Replacements in a nanobody designed against a YpeB-like peptidase protein

The target was the peptidase YpeB-like protein from Arenicella, possibly a single domain of it.

Target sequence: MKHLNTLAAASSLLVATLAPIHSAQAAEVSSAGQAISICKEKAQIAHPDYKMSKSTKIREKRGVYNITLKVITEAENIKAYCKVTKDGEVSYAKA

Starting nanobody, numbered sequentially: QVQLQESGGGLVQAGGSLRLSCAASGSIGENSYTTWYRQAPGKQREWVATMFDDGEINYASSVEGRFTLSRDNAKNTVYLQMNSLKPEDTAVYYCNLDDDDGNYWGQGTQVTVSS

The two are predicted to dock like this:
């Protein structure tokens, strides 16, 4: 038995709900505090057993923030390096 | 280089107290911080508490309100005061020190809490 209900074509209601504007990464990064926050977010994503982190160094050079994070996970302490540009581009790597 | 020595572990009844010490010797580099971890038999290592060089302290939720970190800078020693001990606090407690030059572990001290 086949239901050939083609009425679905009449109800293709495309509600393109605009996603809430939550991304601060589209905005210019203009302070060390913003750059540190971005790095901490990357650390949370990179480490599933993440507990917390703290910046131990920050250096700005030619619009790039160079940040050293100390990341505390459930099992270990991890040193990480993070670079954040004024345009919000981020690179993150474990030491 | 840094060498770490834990001490102060032992056997204690539930509800009791112990104070652990993590004494650092050698040359401590910049941006140091000290963390206590613990590991019970057959379990994964667990973060307990961290003290940063600026004095900021953070505790795991399982120990907050019962455990207190403190530091004696003259002795390069971090203390973990453990109050209201429970059998589930039984573990080998390790201190870790990380600085700009390296990451260092002590050998651990056994804490056993009996009911």
């Amino acid at each position: 038995m086949k239901h050939l209900n083609t009425l679905a074509a009449a109800s293709s209601l495309l509600v393109a709900t605009l996603a809430p504007i939550h991304s601060a990464q589209a905005a210019e990064v203009s302070s060390a505090g913003q750059a540190i926050s971005i790095c901490k977010e990357k650390a949370q994503i990179a480490h599933p057993d993440y507990k917390m982190s703290k910046s131990t160094k920050i250096r700005e050079k030619r619009g790039v923030y160079n940040i050293t994070l100390k990341v505390i996970t459930e099992a270990e302490n991890i040193k990480a390096y993070c670079k954040v540009t004024k345009d919000g581009e981020v690179s993150y790597a474990k030491a | 280089q840094v060498q770490l020595q834990e001490s102060g572990g032992g056997l204690v009844q539930a509800g009791g107290s112990l104070r652990l010490s993590c004494a650092a010797s050698g040359s401590i580099g910049e941006n140091s911080y000290t963390t206590w971890y613990r590991q019970a038999p057959g379990k994964q290592r667990e973060w307990v508490a961290t003290m940063f060089d600026d004095g900021e302290i953070n505790y795991a939720s399982s120990v907050e309100g019962r455990f207190t970190l403190s530091r004696d800078n003259a002795k390069n020693t971090v203390y973990l005061q453990m109050n209201s001990l429970k059998p589930e606090d039984t573990a080998v407690y390790y201190c870790n020190l990380d600085d700009d030059d390296g990451n260092y572990w002590g050998q651990g001290t056994q804490v056993t809490v009996s009911s």

All structures and outcomes described here were predicted by a model, and none was measured experimentally.

Round 1 replaced N with L at position 31 (CDR1) and D with N at position 54 (CDR2). The variant looked like a far worse binder than its parent, the best design so far, in the prediction. N31 had rested against target T56, and D54 had formed a salt bridge with target K54. No reliable pose emerged, so the loss of charge was only a possible cause.

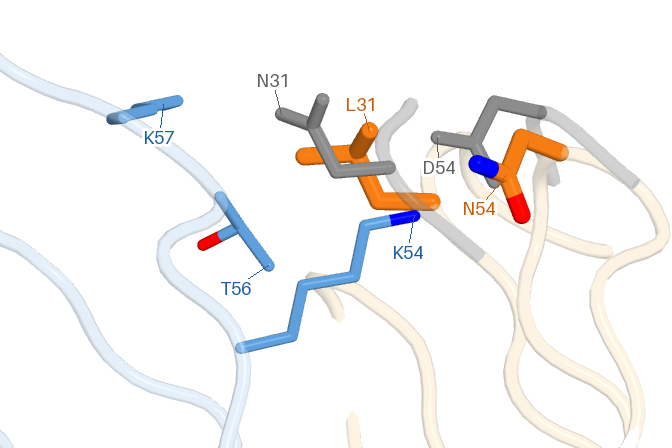
N to L at position 31 and D to N at position 54 near target K54, T56 and K57, with old side chains gray, new ones orange and target residues blue. These views use one predicted model apiece and draw its polar contacts as dashes; the description keeps to bonds found in a majority of the models.

Round 2 combined F to Y at position 52 (CDR2) with D to Y at position 54. The pair was predicted to impair binding severely. F52 had lain against target M52 and K54, and the variant could not be placed with confidence. Again the salt-bridging carboxylate was gone, although either tyrosine could have been responsible.

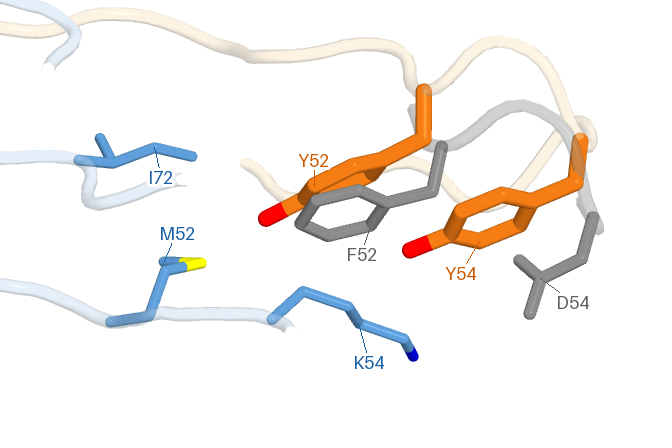
F to Y at position 52 and D to Y at position 54, with target M52, K54 and I72.

Round 3 introduced N to Q at position 58 (CDR2) and D to N at position 99 (CDR3). Relative to the parent, these seemed to disfavor complex formation in the model. Q58 still touched target M52, and N99 kept the backbone hydrogen bond to target K79, so the contacts did not explain the decline.

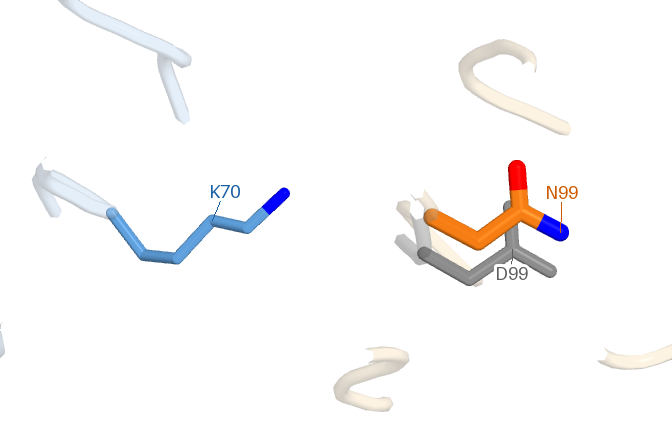
D to N at position 99, with target K70.

Round 4 tested Y to L at position 33 (CDR1). This variant was predicted to be a better binder and became the parent. Y33 had packed against target K70, I72 and N77, whereas L33 touched only K70 and N77. Binder D98 gained contact with target N77, while binder D99 lost its bond to target K79. The smaller hydrophobic side chain may have let CDR3 settle differently.

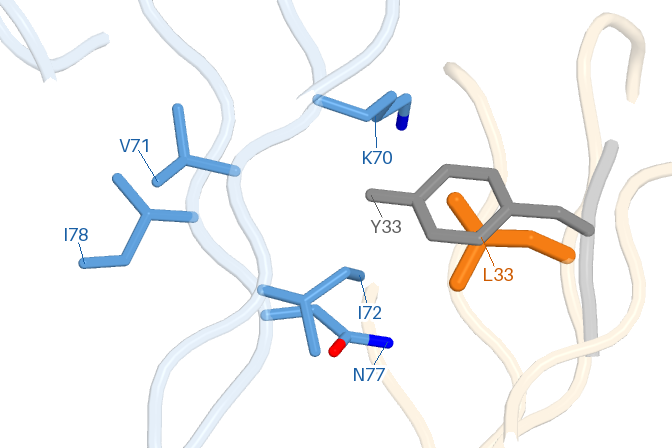
Y to L at position 33, with target K70, I72 and N77.

Round 5 changed D to A at position 54. The replacement was expected to impair binding, and the parent was kept. The salt bridge to target K54 gave way to a glancing contact, and binder E56 stopped packing against that lysine. Tested alone, the change supported a need for the carboxylate, consistent with rounds 1 and 2.

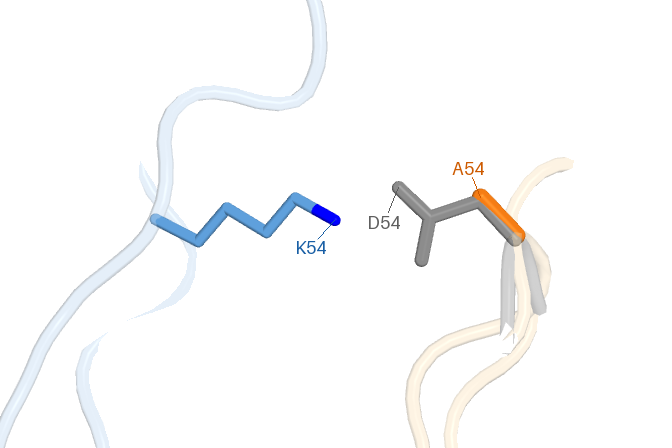
D to A at position 54, with target K54.

Round 6 paired N to H at position 31 with D to N at position 98 (CDR3). Together they were predicted to favor complex formation, and both were carried forward. H31 kept the contact with target T56, reached target K57 and made a backbone hydrogen bond to target K70. N98 exchanged a salt bridge with K70 for a hydrogen bond and added a bond to the backbone of target N77. Binder L33, T50 and F52 also closed onto target I72. The fit appeared snugger, but neither replacement could be credited alone.

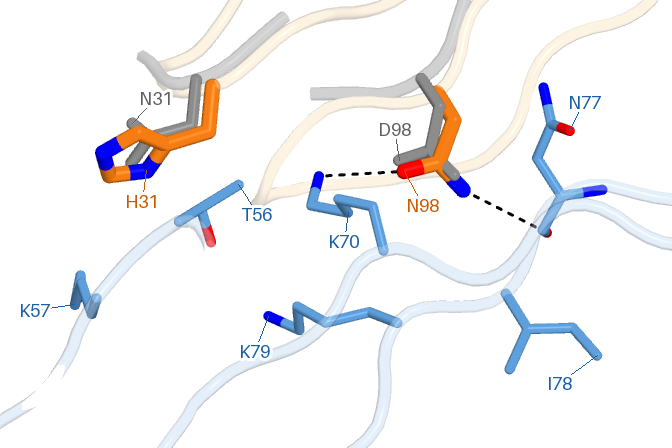
N to H at position 31 and D to N at position 98, with target T56, K57, K70 and N77.

Round 7 made T to L at position 35 (CDR1) and D to E at position 99. The modelled variant looked like a much worse binder than the parent. L35 touched target I72 and N77 but could not supply the threonine's hydrogen bond to N77. E99 lost the backbone bond that D99 now made to target K70. Binder H31 and L33 also lost contacts, suggesting that CDR1 had shifted.

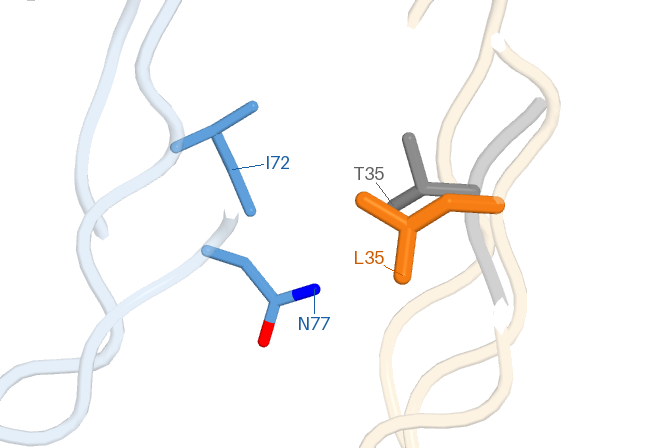
T to L at position 35, with target I72 and N77.

Round 8 restored H to N at position 31 and changed N to F at position 98. Predicted binding was greatly impaired. N31 kept target T56 and K70 but lost target K57. F98 spread over target K70, N77, I78 and K79 without the asparagine's hydrogen bonds, and binder Y37, in the framework, lost its bond to the backbone of target N77. The ring may have been too bulky.

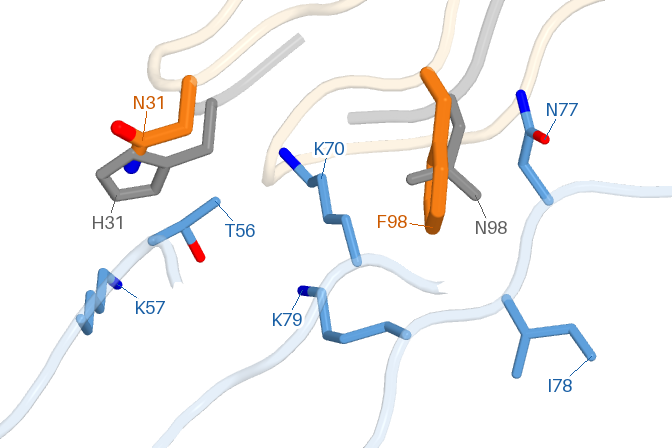
H to N at position 31 and N to F at position 98, with target T56, K57, K70 and N77 to K79.

Round 9 combined I to K at position 57 (CDR2) with N to L at position 98. Relative to the parent, the pair seemed to favor complex formation in the model, and this variant became the parent. Neither residue at binder position 57 made lasting contact. L98 traded hydrogen bonds for packing against target K70, N77 and I78, and binder D99 lost its bond to K70. Leucine plausibly suited the nonpolar parts of these side chains, though its effect was not isolated.

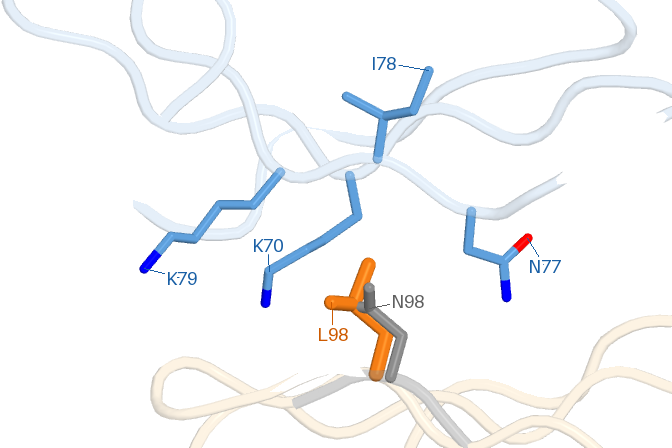
N to L at position 98, with target K70, N77, I78 and K79.

Round 10 tested D to Q at position 99. The variant was predicted to be a far worse binder. D99 had only grazed target K70, and Q99 made no persistent contact. Binder F52 lost target M52, and binder E56 stopped packing against target K54. Direct contacts explained little, but the poor results with N, E and Q hinted that aspartate helped shape CDR3.

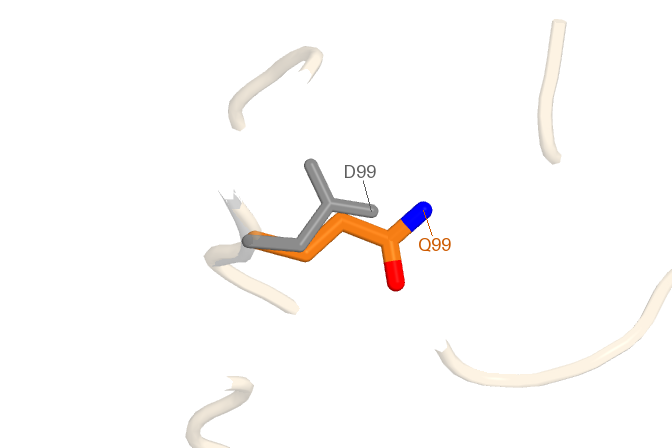
D to Q at position 99, with no target residue near enough to be drawn.

Round 11 introduced T to G at position 35 and L to K at position 98. These were expected to impair binding sharply, and no dependable pose was obtained. Glycine removed the hydroxyl that had bonded to target N77, while lysine put a positive charge where leucine had touched target K70. Either could have been damaging.

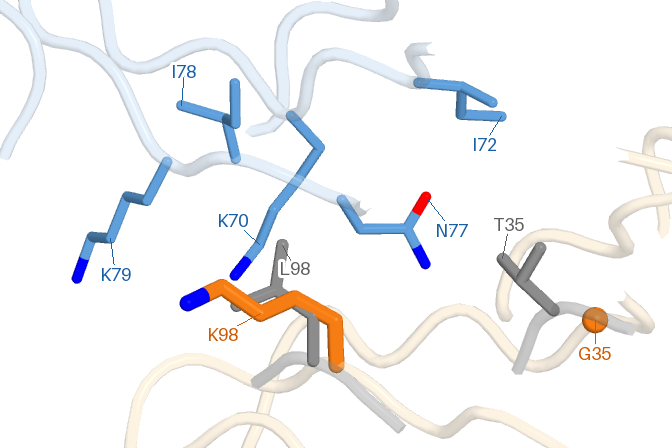
T to G at position 35 and L to K at position 98, with target K70, I72, N77 and I78.

Round 12 made T to H at position 35 and N to L at position 103 (CDR3). The pair was predicted to strongly disfavor complex formation, and the pose was again uncertain. T35 had hydrogen-bonded to target N77, and N103 to its backbone. Disturbing both may have undone the polar network there.

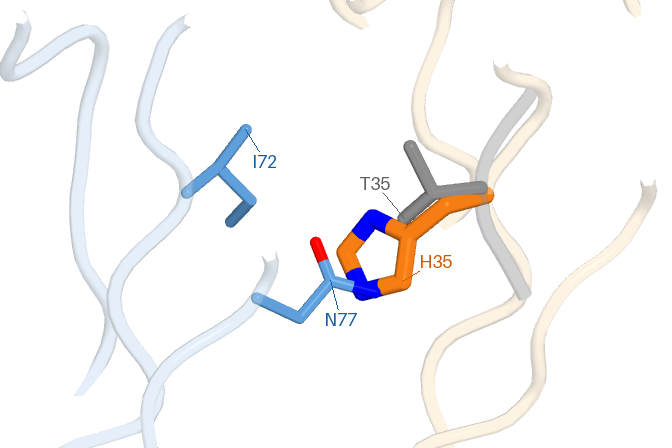
T to H at position 35, with target I72 and N77.

Round 13 changed F to W at position 52. In the model, the variant looked like neither a better nor a worse binder, and the parent was kept. W52 retained target M52, K54 and I72 and reached target K70, while binder E56 lost its packing against K54. The site apparently accepted a larger ring without net benefit.

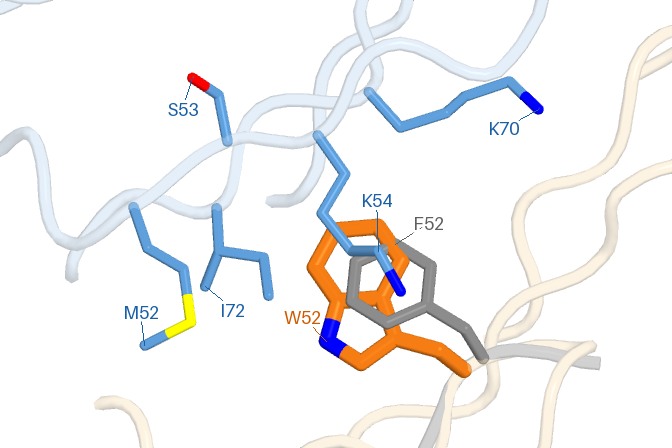
F to W at position 52, with target M52, K54, K70 and I72.

Round 14 tested L to F at position 98. This was predicted to impair binding severely. F98 kept the leucine's contacts and added target K79, but binder D100 lost its backbone hydrogen bond to that lysine. As in round 8, wider packing came with a lost bond nearby, suggesting that the ring crowded the site.

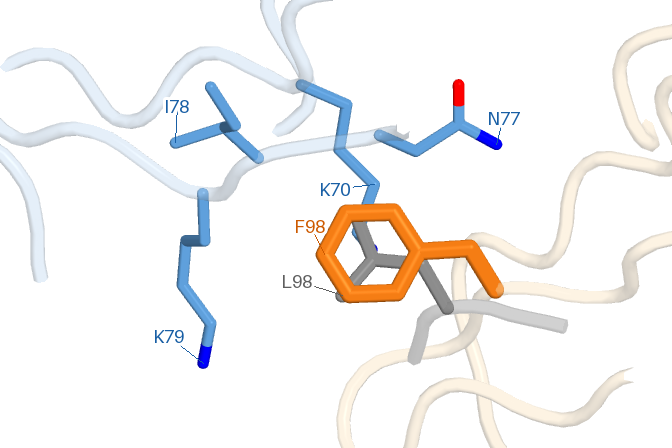
L to F at position 98, with target K70, N77, I78 and K79.

Round 15 paired N to D at position 96 with D to Y at position 100, both in CDR3. Relative to the parent, they seemed to strongly disfavor the modelled complex. D96 still hydrogen-bonded to target N77. Y100 kept the backbone bond to target K79 and leaned on target K57, but lost the salt bridge to target K70. That loss was a plausible cause, as was the new charge at binder position 96.

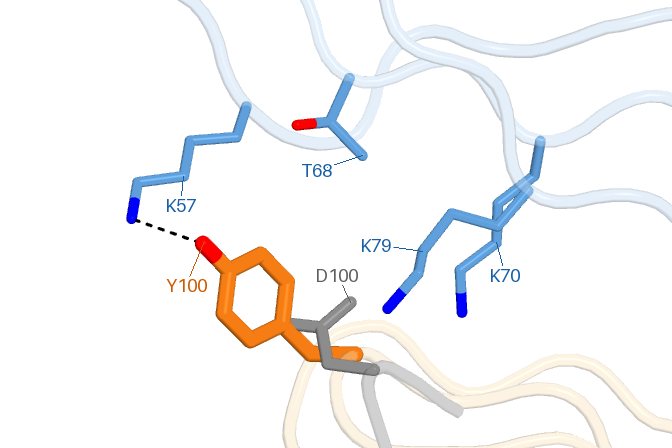
D to Y at position 100, with target K57, K70 and K79.

Round 16 combined L to T at position 33 with F to Y at position 52. The variant looked like a far worse binder in the prediction. T33 hydrogen-bonded to target K70 instead of packing against K70 and I72, and Y52 kept only target K54, leaving M52 and I72. Binder D100 also lost its salt bridge. The hydroxyl-bearing pair appeared ill suited to this hydrophobic patch.

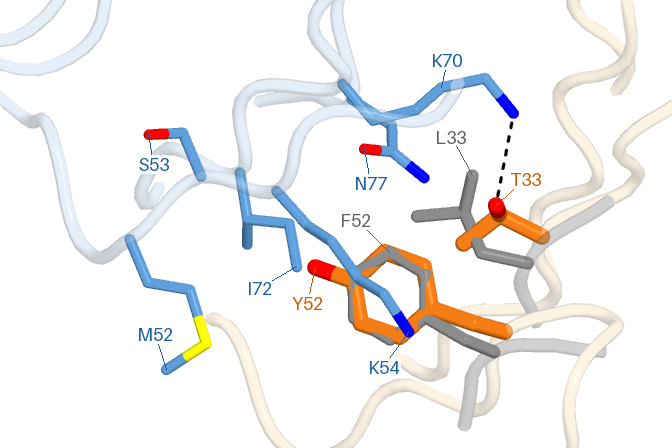
L to T at position 33 and F to Y at position 52, with target M52, K54, K70 and I72.

Round 17 changed D to N at position 100. The replacement was expected to impair binding greatly. N100 retained the backbone bond to target K79, but the salt bridge to target K70 became a neutral hydrogen bond. Because the side chains are similar in size, the result pointed to the charge, in agreement with round 15.

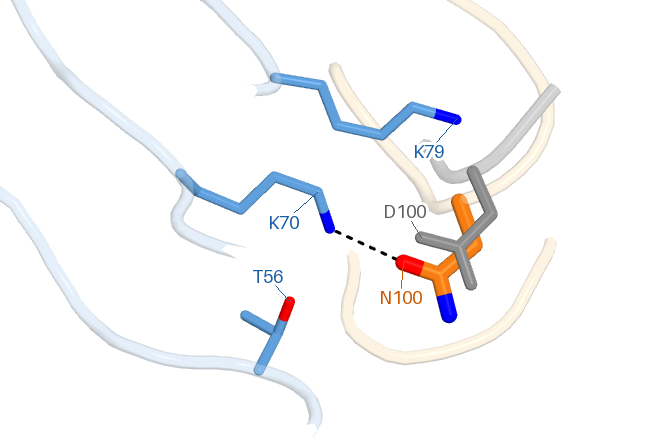
D to N at position 100, with target K70 and K79.

Round 18 introduced T to Y at position 50 (CDR2) and F to W at position 52. The pair was predicted to disfavor complex formation. Y50 added target M52 to the threonine's contact with target I72. W52 gained target T56 and K70 but left I72, as did binder W47. Since tryptophan alone had been neutral, the tyrosine, or crowding between the rings, was the likely cause.

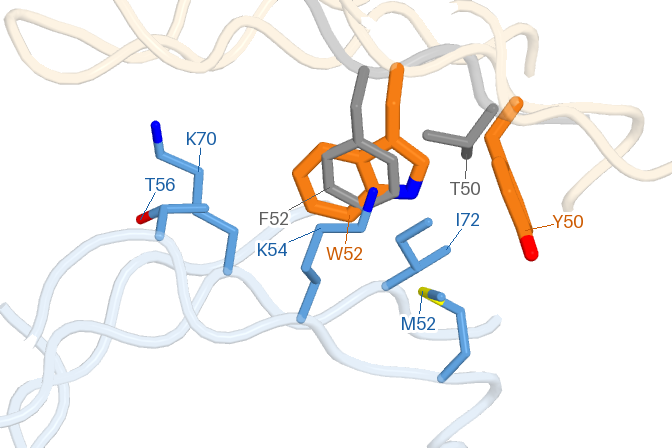
T to Y at position 50 and F to W at position 52, with target M52, K54, T56, K70 and I72.

The best design overall came from round 9 and carried H31, L33, K57 and L98. Its modelled interface was confident, and it was predicted to bind far better than the starting nanobody.

Final sequence: QVQLQESGGGLVQAGGSLRLSCAASGSIGEHSLTTWYRQAPGKQREWVATMFDDGEKNYASSVEGRFTLSRDNAKNTVYLQMNSLKPEDTAVYYCNLLDDDGNYWGQGTQVTVSS

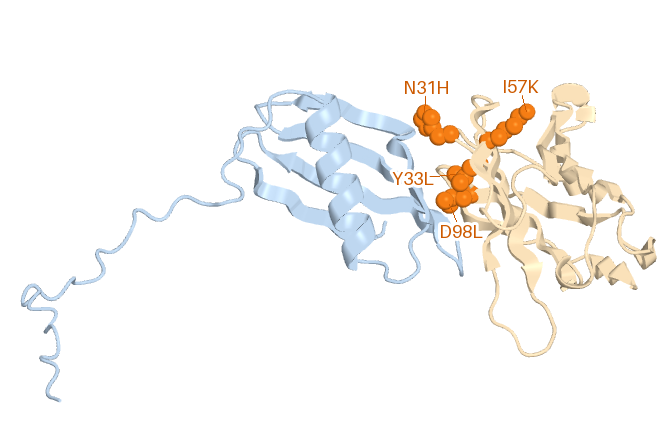
The final complex, with the target pale blue, the binder pale orange and side chains that differ from the start as orange spheres.

The predictions favored a binder that met the target's lysines with carboxylates: D54 and E56 at target K54, and D100 at target K70. They favored moderately sized hydrophobic side chains between these anchors, with L33 against target K70 and I72, F52 (or W) against target M52, K54 and I72, and L98 against target K70, N77 and I78. Target N77 was held by the small polar binder residues T35, N96 and N103. Binder H31 lay against target T56, while the untested framework residues Y37, R45 and W47 engaged target K51 and the stretch from I72 to N77.

The predictions argued against neutralizing binder D54 or D100, replacing D99 despite its scant contact, or placing phenylalanine at position 98. Variants that replaced T35, put tyrosine at position 50 or 52, or put threonine at position 33 also fared worse, though always alongside another change. Extra contact from a larger ring did not in itself improve predicted binding.